Side-chain swaps in a minibinder against a Prevotellaceae ASCH domain-containing protein

The binder covered a surface of strands and adjoining loops on an ASCH domain-containing protein from Prevotellaceae, where aromatic rings and a proline lay among acidic side chains.

Target sequence: MKVLTLSIKQKWFDEILAGTKKQEFREIRPNTQKKYCELDEEGYCKEKGGVLIPRHYDAIKFLTGAYTGKRPWALVEVKDARIELVCDENGNNIAYEQDGEPYFEAQAVYELGKVIDKHVKRH

Starting binder, a helical design of 86 residues: MSDEEEIEKLLVEMARRAAKSESPSQLPSQSKLARLAKLLVKKLSDEEIYEIMKRYFEKYGVSEARFENIYSFFSLLLARERRRLQ

The predicted pose of the binder on its target:
Amino acid sequence: MKVLTLSIKQKWFDEILAGTKKQEFREIRPNTQKKYCELDEEGYCKEKGGVLIPRHYDAIKFLTGAYTGKRPWALVEVKDARIELVCDENGNNIAYEQDGEPYFEAQAVYELGKVIDKHVKRH
Amino acid sequence: MSDEEEIEKLLVEMARRAAKSESPSQLPSQSKLARLAKLLVKKLSDEEIYEIMKRYFEKYGVSEARFENIYSFFSLLLARERRRLQ
Repeated sequence: MKVLTLSIKQKWFDEILAGTKKQEFREIRPNTQKKYCELDEEGYCKEKGGVLIPRHYDAIKFLTGAYTGKRPWALVEVKDARIELVCDENGNNIAYEQDGEPYFEAQAVYELGKVIDKHVKRH
Repeated sequence: MSDEEEIEKLLVEMARRAAKSESPSQLPSQSKLARLAKLLVKKLSDEEIYEIMKRYFEKYGVSEARFENIYSFFSLLLARERRRLQ
């Protein structure tokens, strides 16, 4: 099983446990492209028919709380994943440059399923 | 395959992909656009590149607005490739 590990604020963690949070959005920056996207041998995001291919994950392990000791976590099914390009108010993609390399503003979108397993503090 | 043949194939492919969808999420391949930019900067000025790309995109029915949006990204690739030649 391929698992993506992410930190999340307590508010959203609680909503995951309650089953009310159905989607997770993660900004894709140049240094996180390979975390969220399939890359070709040249390091570009793979695409099929002009649509970027998300890296495959079966589940997300969400961690919350302070980095001291055992952090609470929830393992959550990923039902579907996609890469969305961010658009301005006119519907145009937003291009930018970092360290001489061009990018589009993008986000990964995960459709969340059931909570598979969890570890939450008692007390 | 010569550079000129590869440029023609890439221009046609990118224009065809752009014409198939007006959706922002269905943009032409970044890696193929990067390859096209690398080939074109060796042969043409930026103005010549703009005109040839516009001609191909128009030929395949791509709206001016969609072409300009794609070209805004492509122009950054051109700048990158010109810096690599210096």

All structures were predicted, and every verdict on binding was computed from them rather than measured.

At the start, the binder's fourth helix laid Phe73, Leu76 and Leu77 around target Pro102, while its Arg80, Arg83 and Arg84 paired with target glutamates. The second helix rested on target Tyr44, and Arg17 of the first helix reached target Glu47. Each mutant was built on the current lead, the best design up to that point.

The first mutant combined phenylalanine 73 to methionine with arginine 83 to glutamine, and its predicted binding was weaker than that of the starting design. Binder Phe73 had rested against target Pro102, Tyr103 and Phe104, while Arg83 had formed a salt bridge with target Glu97 and a hydrogen bond to the Gly100 backbone. The mutant could not be placed reliably, and losing the ring, the charge or both may have been responsible.

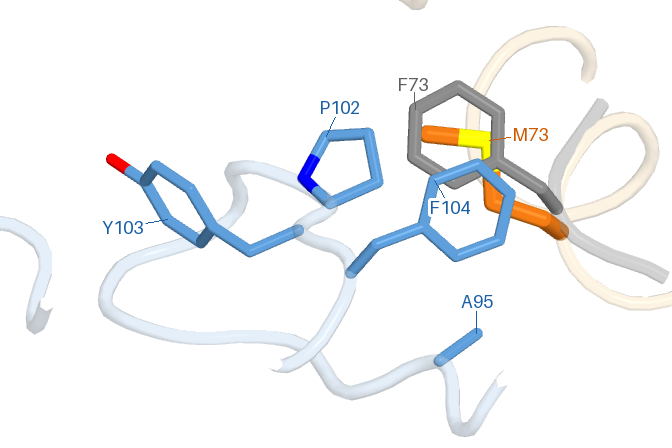
Phenylalanine 73 to methionine, with the old side chain gray, the new one orange, and target Ala95, Pro102, Tyr103 and Phe104 blue. These views use one predicted model apiece and draw its polar contacts as dashes; the discussion ignores those that don't recur across predictions.

According to the prediction, arginine 80 to histidine with arginine 83 to methionine bound worse than the current lead. Binder Arg80 had hydrogen-bonded to target Tyr44 and paired with Glu101. No dependable complex emerged, plausibly because both swaps withdrew positive charge from an acidic patch.

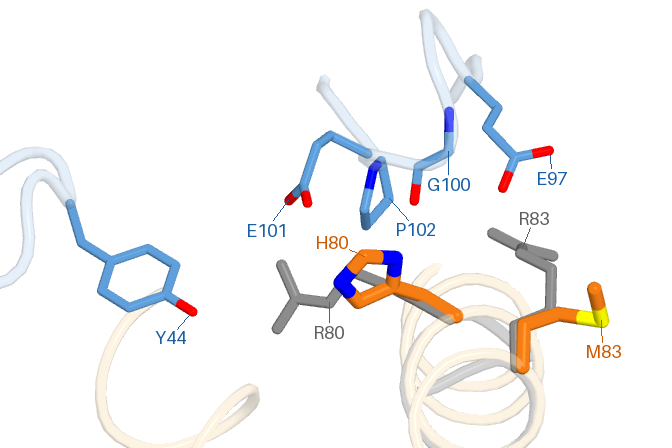
Arginine 80 to histidine and arginine 83 to methionine, overlaid on the earlier pose beside target Tyr44, Glu97 and Glu101.

Phenylalanine 73 to leucine with arginine 83 to asparagine seemed to hurt modelled binding. The binder's position was uncertain. Leucine kept hydrophobicity without a flat ring, and asparagine lacked arginine's reach and charge, so either swap could have loosened the fourth helix's hold.

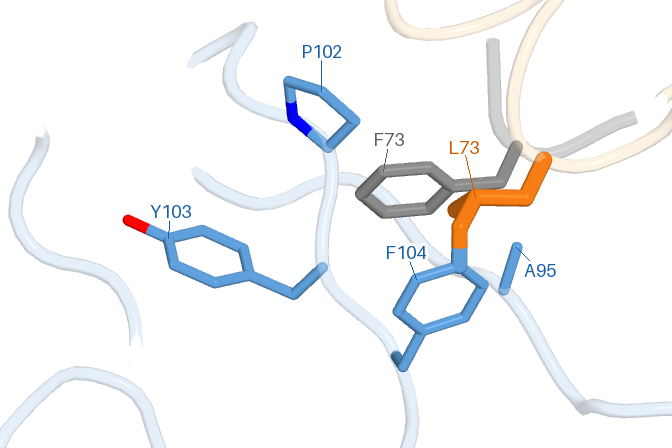
Phenylalanine 73 to leucine beside target Ala95, Pro102, Tyr103 and Phe104.

Phenylalanine 73 to glutamine with arginine 80 to leucine gave a predicted loss of affinity. Again there was no trustworthy arrangement to inspect. A polar amide probably suited the target's aromatic patch poorly, and leucine could not pair with target Glu101.

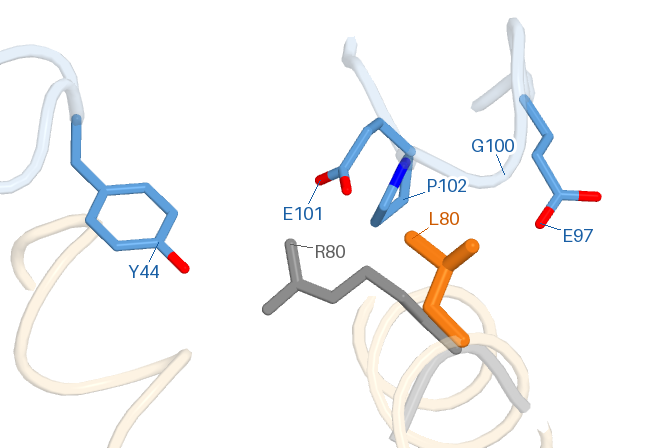
Arginine 80 to leucine, overlaid on the earlier pose near target Tyr44, Glu101 and Pro102.

Following serine 31 to glycine, the target was expected to be bound better than by the current lead. The second-helix serine had leaned on target Tyr44, whereas glycine only grazed Asp40, Glu42 and Tyr44. Removing the side chain may have let the helix settle differently: binder Gln30 gained a hydrogen bond to the target Phe104 backbone, and binder Ala34 met target Glu42. The swap was kept, although binder Leu27 left target Leu85 and Phe104, and binder Glu13 approached the like-charged target Glu47.

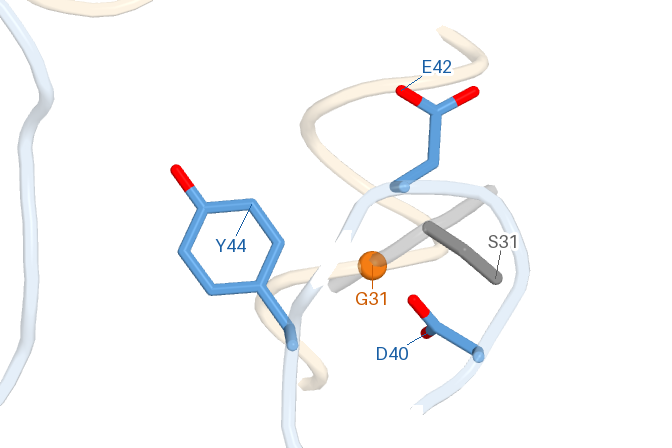
Serine 31 to glycine beside target Asp40, Glu42 and Tyr44.

The next mutant carried serine 25 to alanine and leucine 27 to tyrosine, and its computed binding was stronger than the current lead's. In this binder loop, residue 25 exchanged packing against target Glu84 for slight contact with Leu85 and Cys87. Tyrosine lay against target Asn93, which leucine had only brushed, so its larger ring perhaps filled the space better. Both swaps were carried forward.

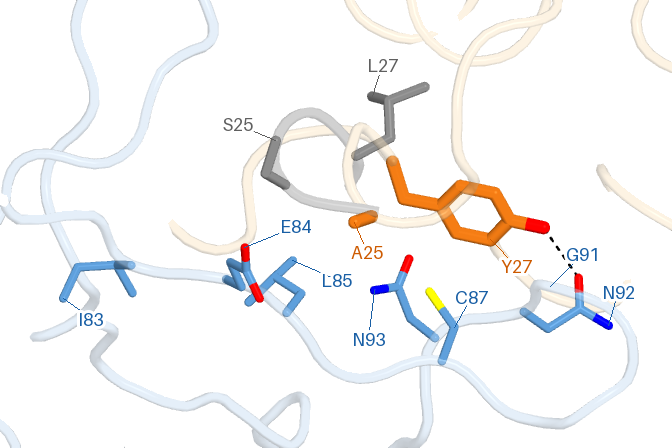
Serine 25 to alanine and leucine 27 to tyrosine near target Glu84, Leu85, Cys87 and Asn93.

In the prediction, alanine 25 to valine with arginine 80 to asparagine bound far worse than the current lead. No reliable placement was found. Asparagine could not preserve the salt bridge to target Glu101, and branched valine may have crowded the binder loop.

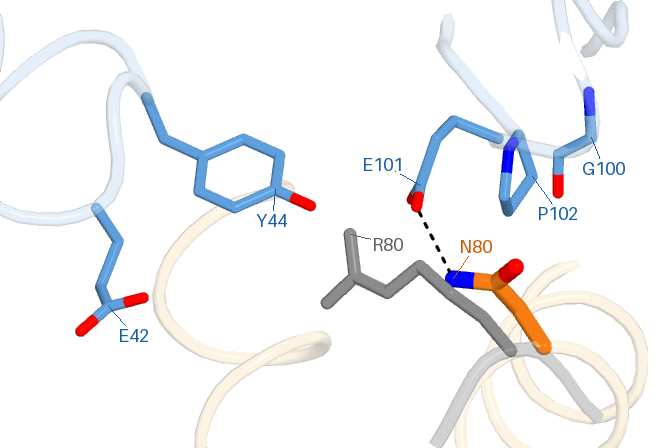
Arginine 80 to asparagine near target Tyr44, Glu101 and Pro102.

Proline 24 to arginine with leucine 77 to alanine appeared to hurt predicted binding severely. Binder Pro24 had skimmed target Cys87, Gly91 and Asn93, and binder Leu77 had covered target Tyr44 and Pro102. The new complex was too uncertain to interpret, but a floppier loop and lost hydrophobic packing were both possible causes.

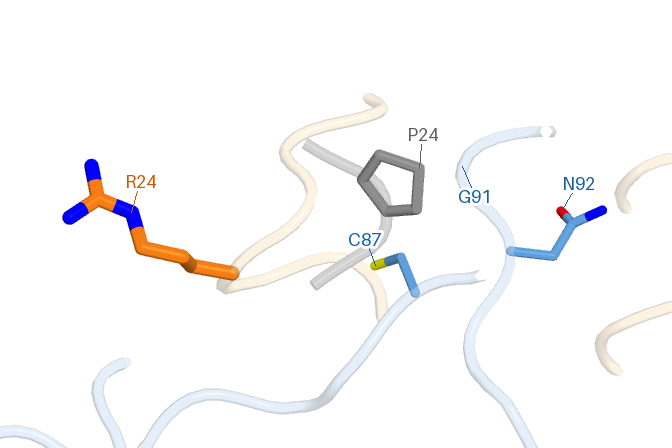
Proline 24 to arginine, overlaid on the earlier pose beside target Cys87, Gly91 and Asn92.

Arginine 17 to alanine with tyrosine 27 to glutamine led to a drop in predicted affinity. Alanine gave up the salt bridge to target Glu47 and found no lasting contact, while glutamine still lay against target Asn93 and also reached Leu85. The smaller side chains may have covered the target less well, though their effects were not separated.

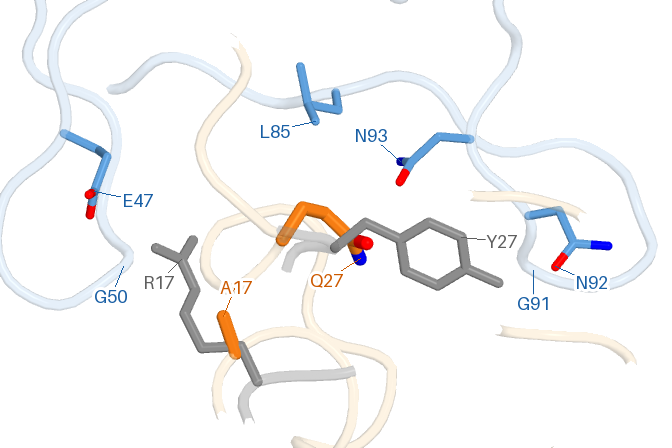
Tyrosine 27 to glutamine and arginine 17 to alanine near target Glu47, Gly50, Leu85 and Asn93.

After glycine 31 to alanine and leucine 77 to phenylalanine, the target was expected to be bound far worse than by the current lead. The binder found no convincing position. Both residues had bordered target Tyr44, suggesting little room for added bulk there.

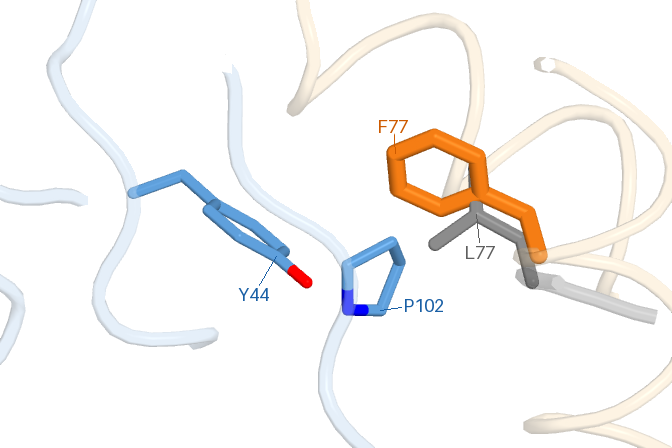
Leucine 77 to phenylalanine beside target Tyr44 and Pro102.

Another mutant paired arginine 17 to histidine with leucine 76 to methionine, and its predicted binding was about on par with the current lead's. Histidine lost the pairing with target Glu47 but rested on Gly50, and methionine kept leucine's contact with target Pro102. Binder Arg83 regained its salt bridge to target Glu97, so gains and losses may have balanced. The current lead stayed unchanged.

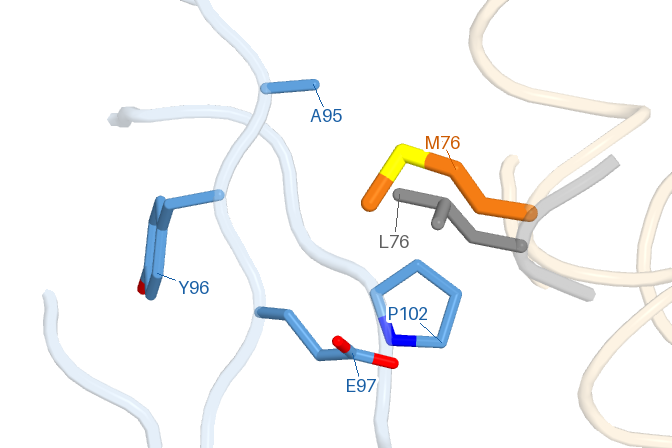
Leucine 76 to methionine beside target Ala95, Tyr96, Glu97 and Pro102.

According to the prediction, glutamate 13 to aspartate with arginine 35 to isoleucine bound better than the current lead. The shorter first-helix acid no longer sat near target Glu47, probably easing repulsion. On the second helix, isoleucine fitted against target Glu42, which arginine had scarcely met. Binder Glu81 also ceased to crowd that acid, and binder Asn69 recovered a hydrogen bond to the target Asn93 backbone. Both swaps were kept.

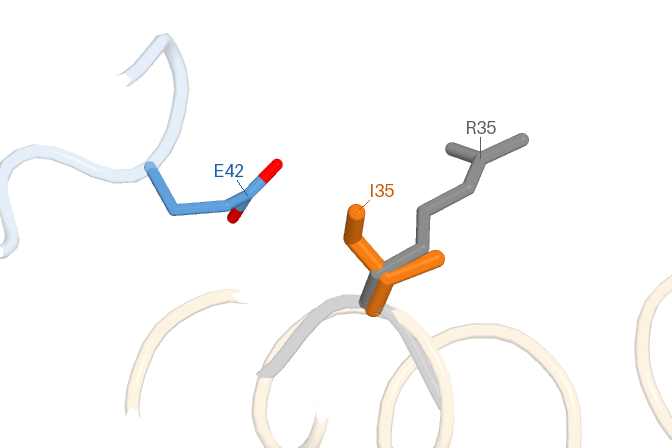
Arginine 35 to isoleucine beside target Glu42.

Arginine 17 to tryptophan seemed to hurt computed binding. Arginine had paired with target Glu47 and lain against Gly49, whereas tryptophan covered Gly49 and Gly50. The bulky, rigid ring perhaps fitted this target loop too poorly to repay what arginine had provided.

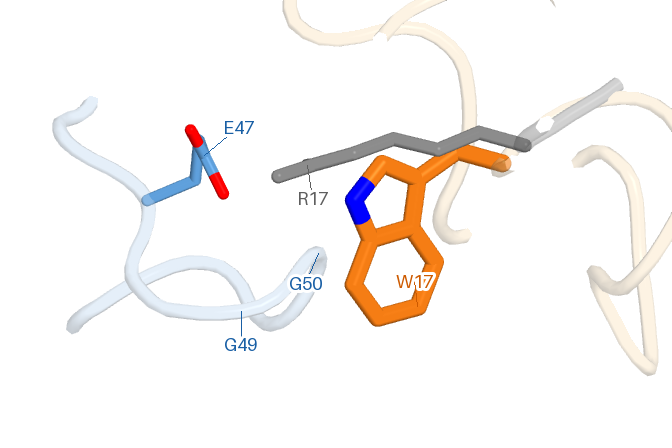
Arginine 17 to tryptophan beside target Glu47, Gly49 and Gly50.

Phenylalanine 73 to glutamate with arginine 84 to lysine produced a large predicted loss of affinity. No credible complex resulted. Burying a charge against target Pro102, Tyr103 and Phe104 would probably be costly, although lysine might also have weakened the salt bridge from binder position 84 to target Glu101.

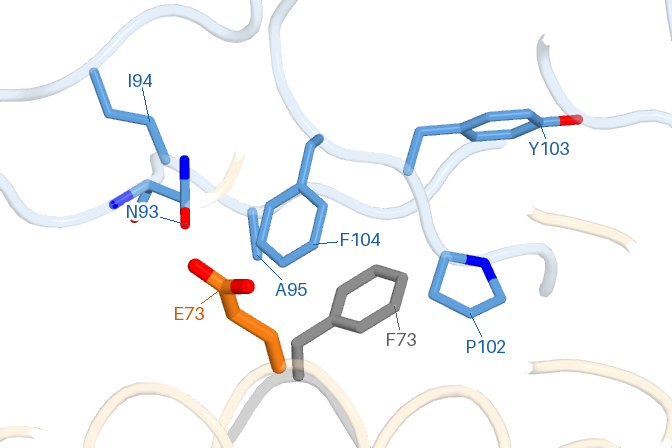
Phenylalanine 73 to glutamate, overlaid on the earlier pose near target Ala95, Pro102, Tyr103 and Phe104.

Following asparagine 69 to histidine and arginine 84 to histidine, the target was predicted to be bound less well than by the current lead. On the fourth helix, His69 preserved the contacts with target Asn92 and the Asn93 backbone, but His84 lost hold of target Glu101. The missing salt bridge was therefore the likelier cause.

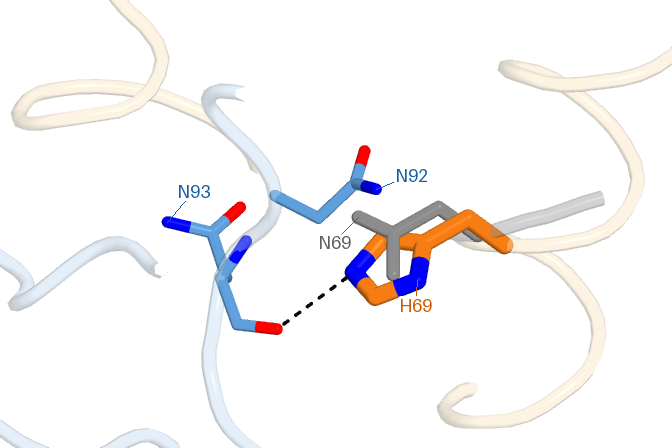
Asparagine 69 to histidine beside target Asn92 and Asn93.

Lysine 38 to asparagine was assessed alone, and its modelled binding was far weaker than the current lead's. This second-helix lysine had both lain along target Glu42 and paired with its charge, and the short, neutral asparagine did neither. Binder Asn69 and Leu76 also lost contacts with target Asn93 and Glu97, respectively, suggesting that the lysine steadied the wider interface.

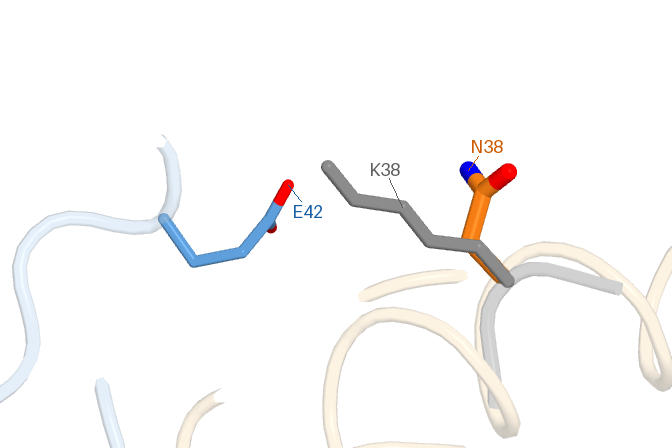
Lysine 38 to asparagine beside target Glu42.

By the prediction, phenylalanine 74 to leucine bound better than the current lead, and the swap was kept. Neither side chain at this fourth-helix position touched the target consistently. Elsewhere, binder Arg17 traded its salt bridge with target Glu47 for a hydrogen bond to the Gly49 backbone, and binder Leu76 left target Glu97. The contacts did not explain the gain.

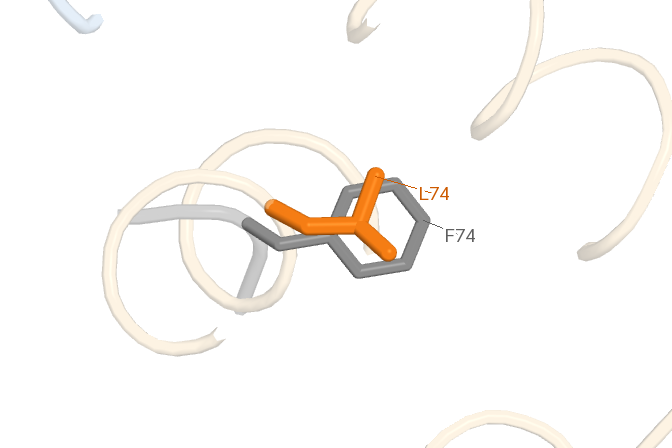
Phenylalanine 74 to leucine, with no target residue near enough to be drawn.

Arginine 17 to leucine with leucine 76 to methionine seemed to help predicted binding, and both swaps were retained. Leucine lost the hydrogen bond but still covered target Gly49 and Gly50. Flexible methionine extended beyond target Pro102 to Ala95 and Glu97, and binder Tyr27 met target Glu47. Broader packing plausibly helped, but methionine had brought no gain alongside histidine 17 in an earlier design, so it could not be credited alone.

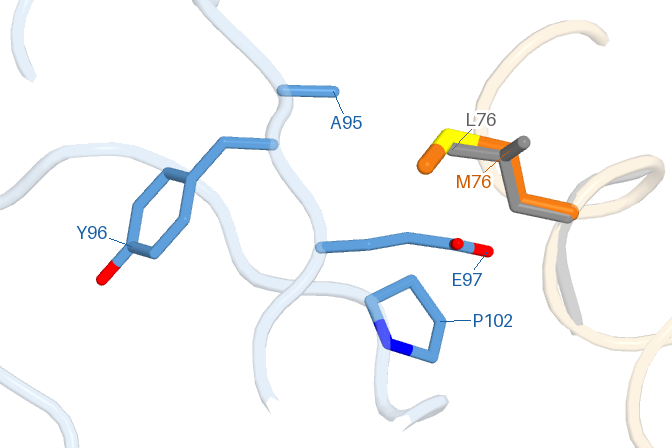
Leucine 76 to methionine near target Ala95, Tyr96, Glu97 and Pro102.

This mutant was the best overall, with a confidently modelled interface and predicted binding far better than at the start. It carried Asp13, Leu17, Ala25, Tyr27, Gly31, Ile35, Leu74 and Met76.

Final binder: MSDEEEIEKLLVDMARLAAKSESPAQYPSQGKLAILAKLLVKKLSDEEIYEIMKRYFEKYGVSEARFENIYSFLSMLLARERRRLQ

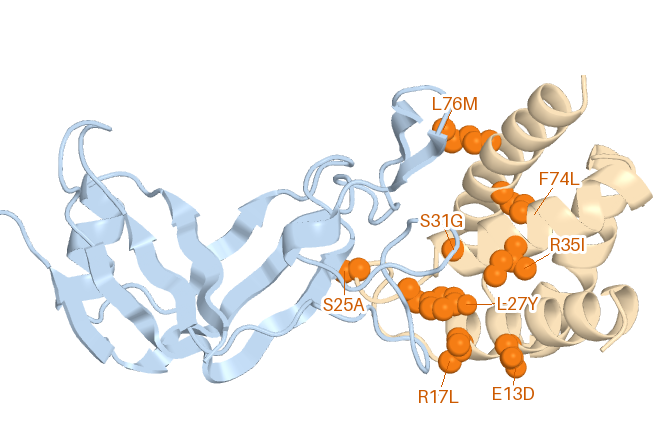
The whole final complex, with the target pale blue, the binder pale orange and side chains that differ from the start as orange spheres.

The predictions favored a hydrophobic centre around target Pro102, supplied by an aromatic ring at binder position 73, leucine at 77 and methionine or leucine at 76. Around it they favored long, positive binder side chains: most clearly Lys38 against target Glu42, then Arg80 and Arg84 against target Glu101, and Arg83 at the target Gly100 backbone. Apart from Lys38, the evidence for these positions came from paired swaps.

Elsewhere on the binder, single swaps supported glycine at 31, beside target Tyr44, and leucine at 74. Paired swaps supported leucine at 17 over the target's glycine loop, alanine at 25 with tyrosine at 27, and isoleucine at 35 with a shorter acid at 13. The predictions disfavored tryptophan at 17, along with designs that replaced the ring at 73, resized the side chain at 77 or removed the positive charges facing target Glu42 and Glu101 from positions 38, 80 and 84.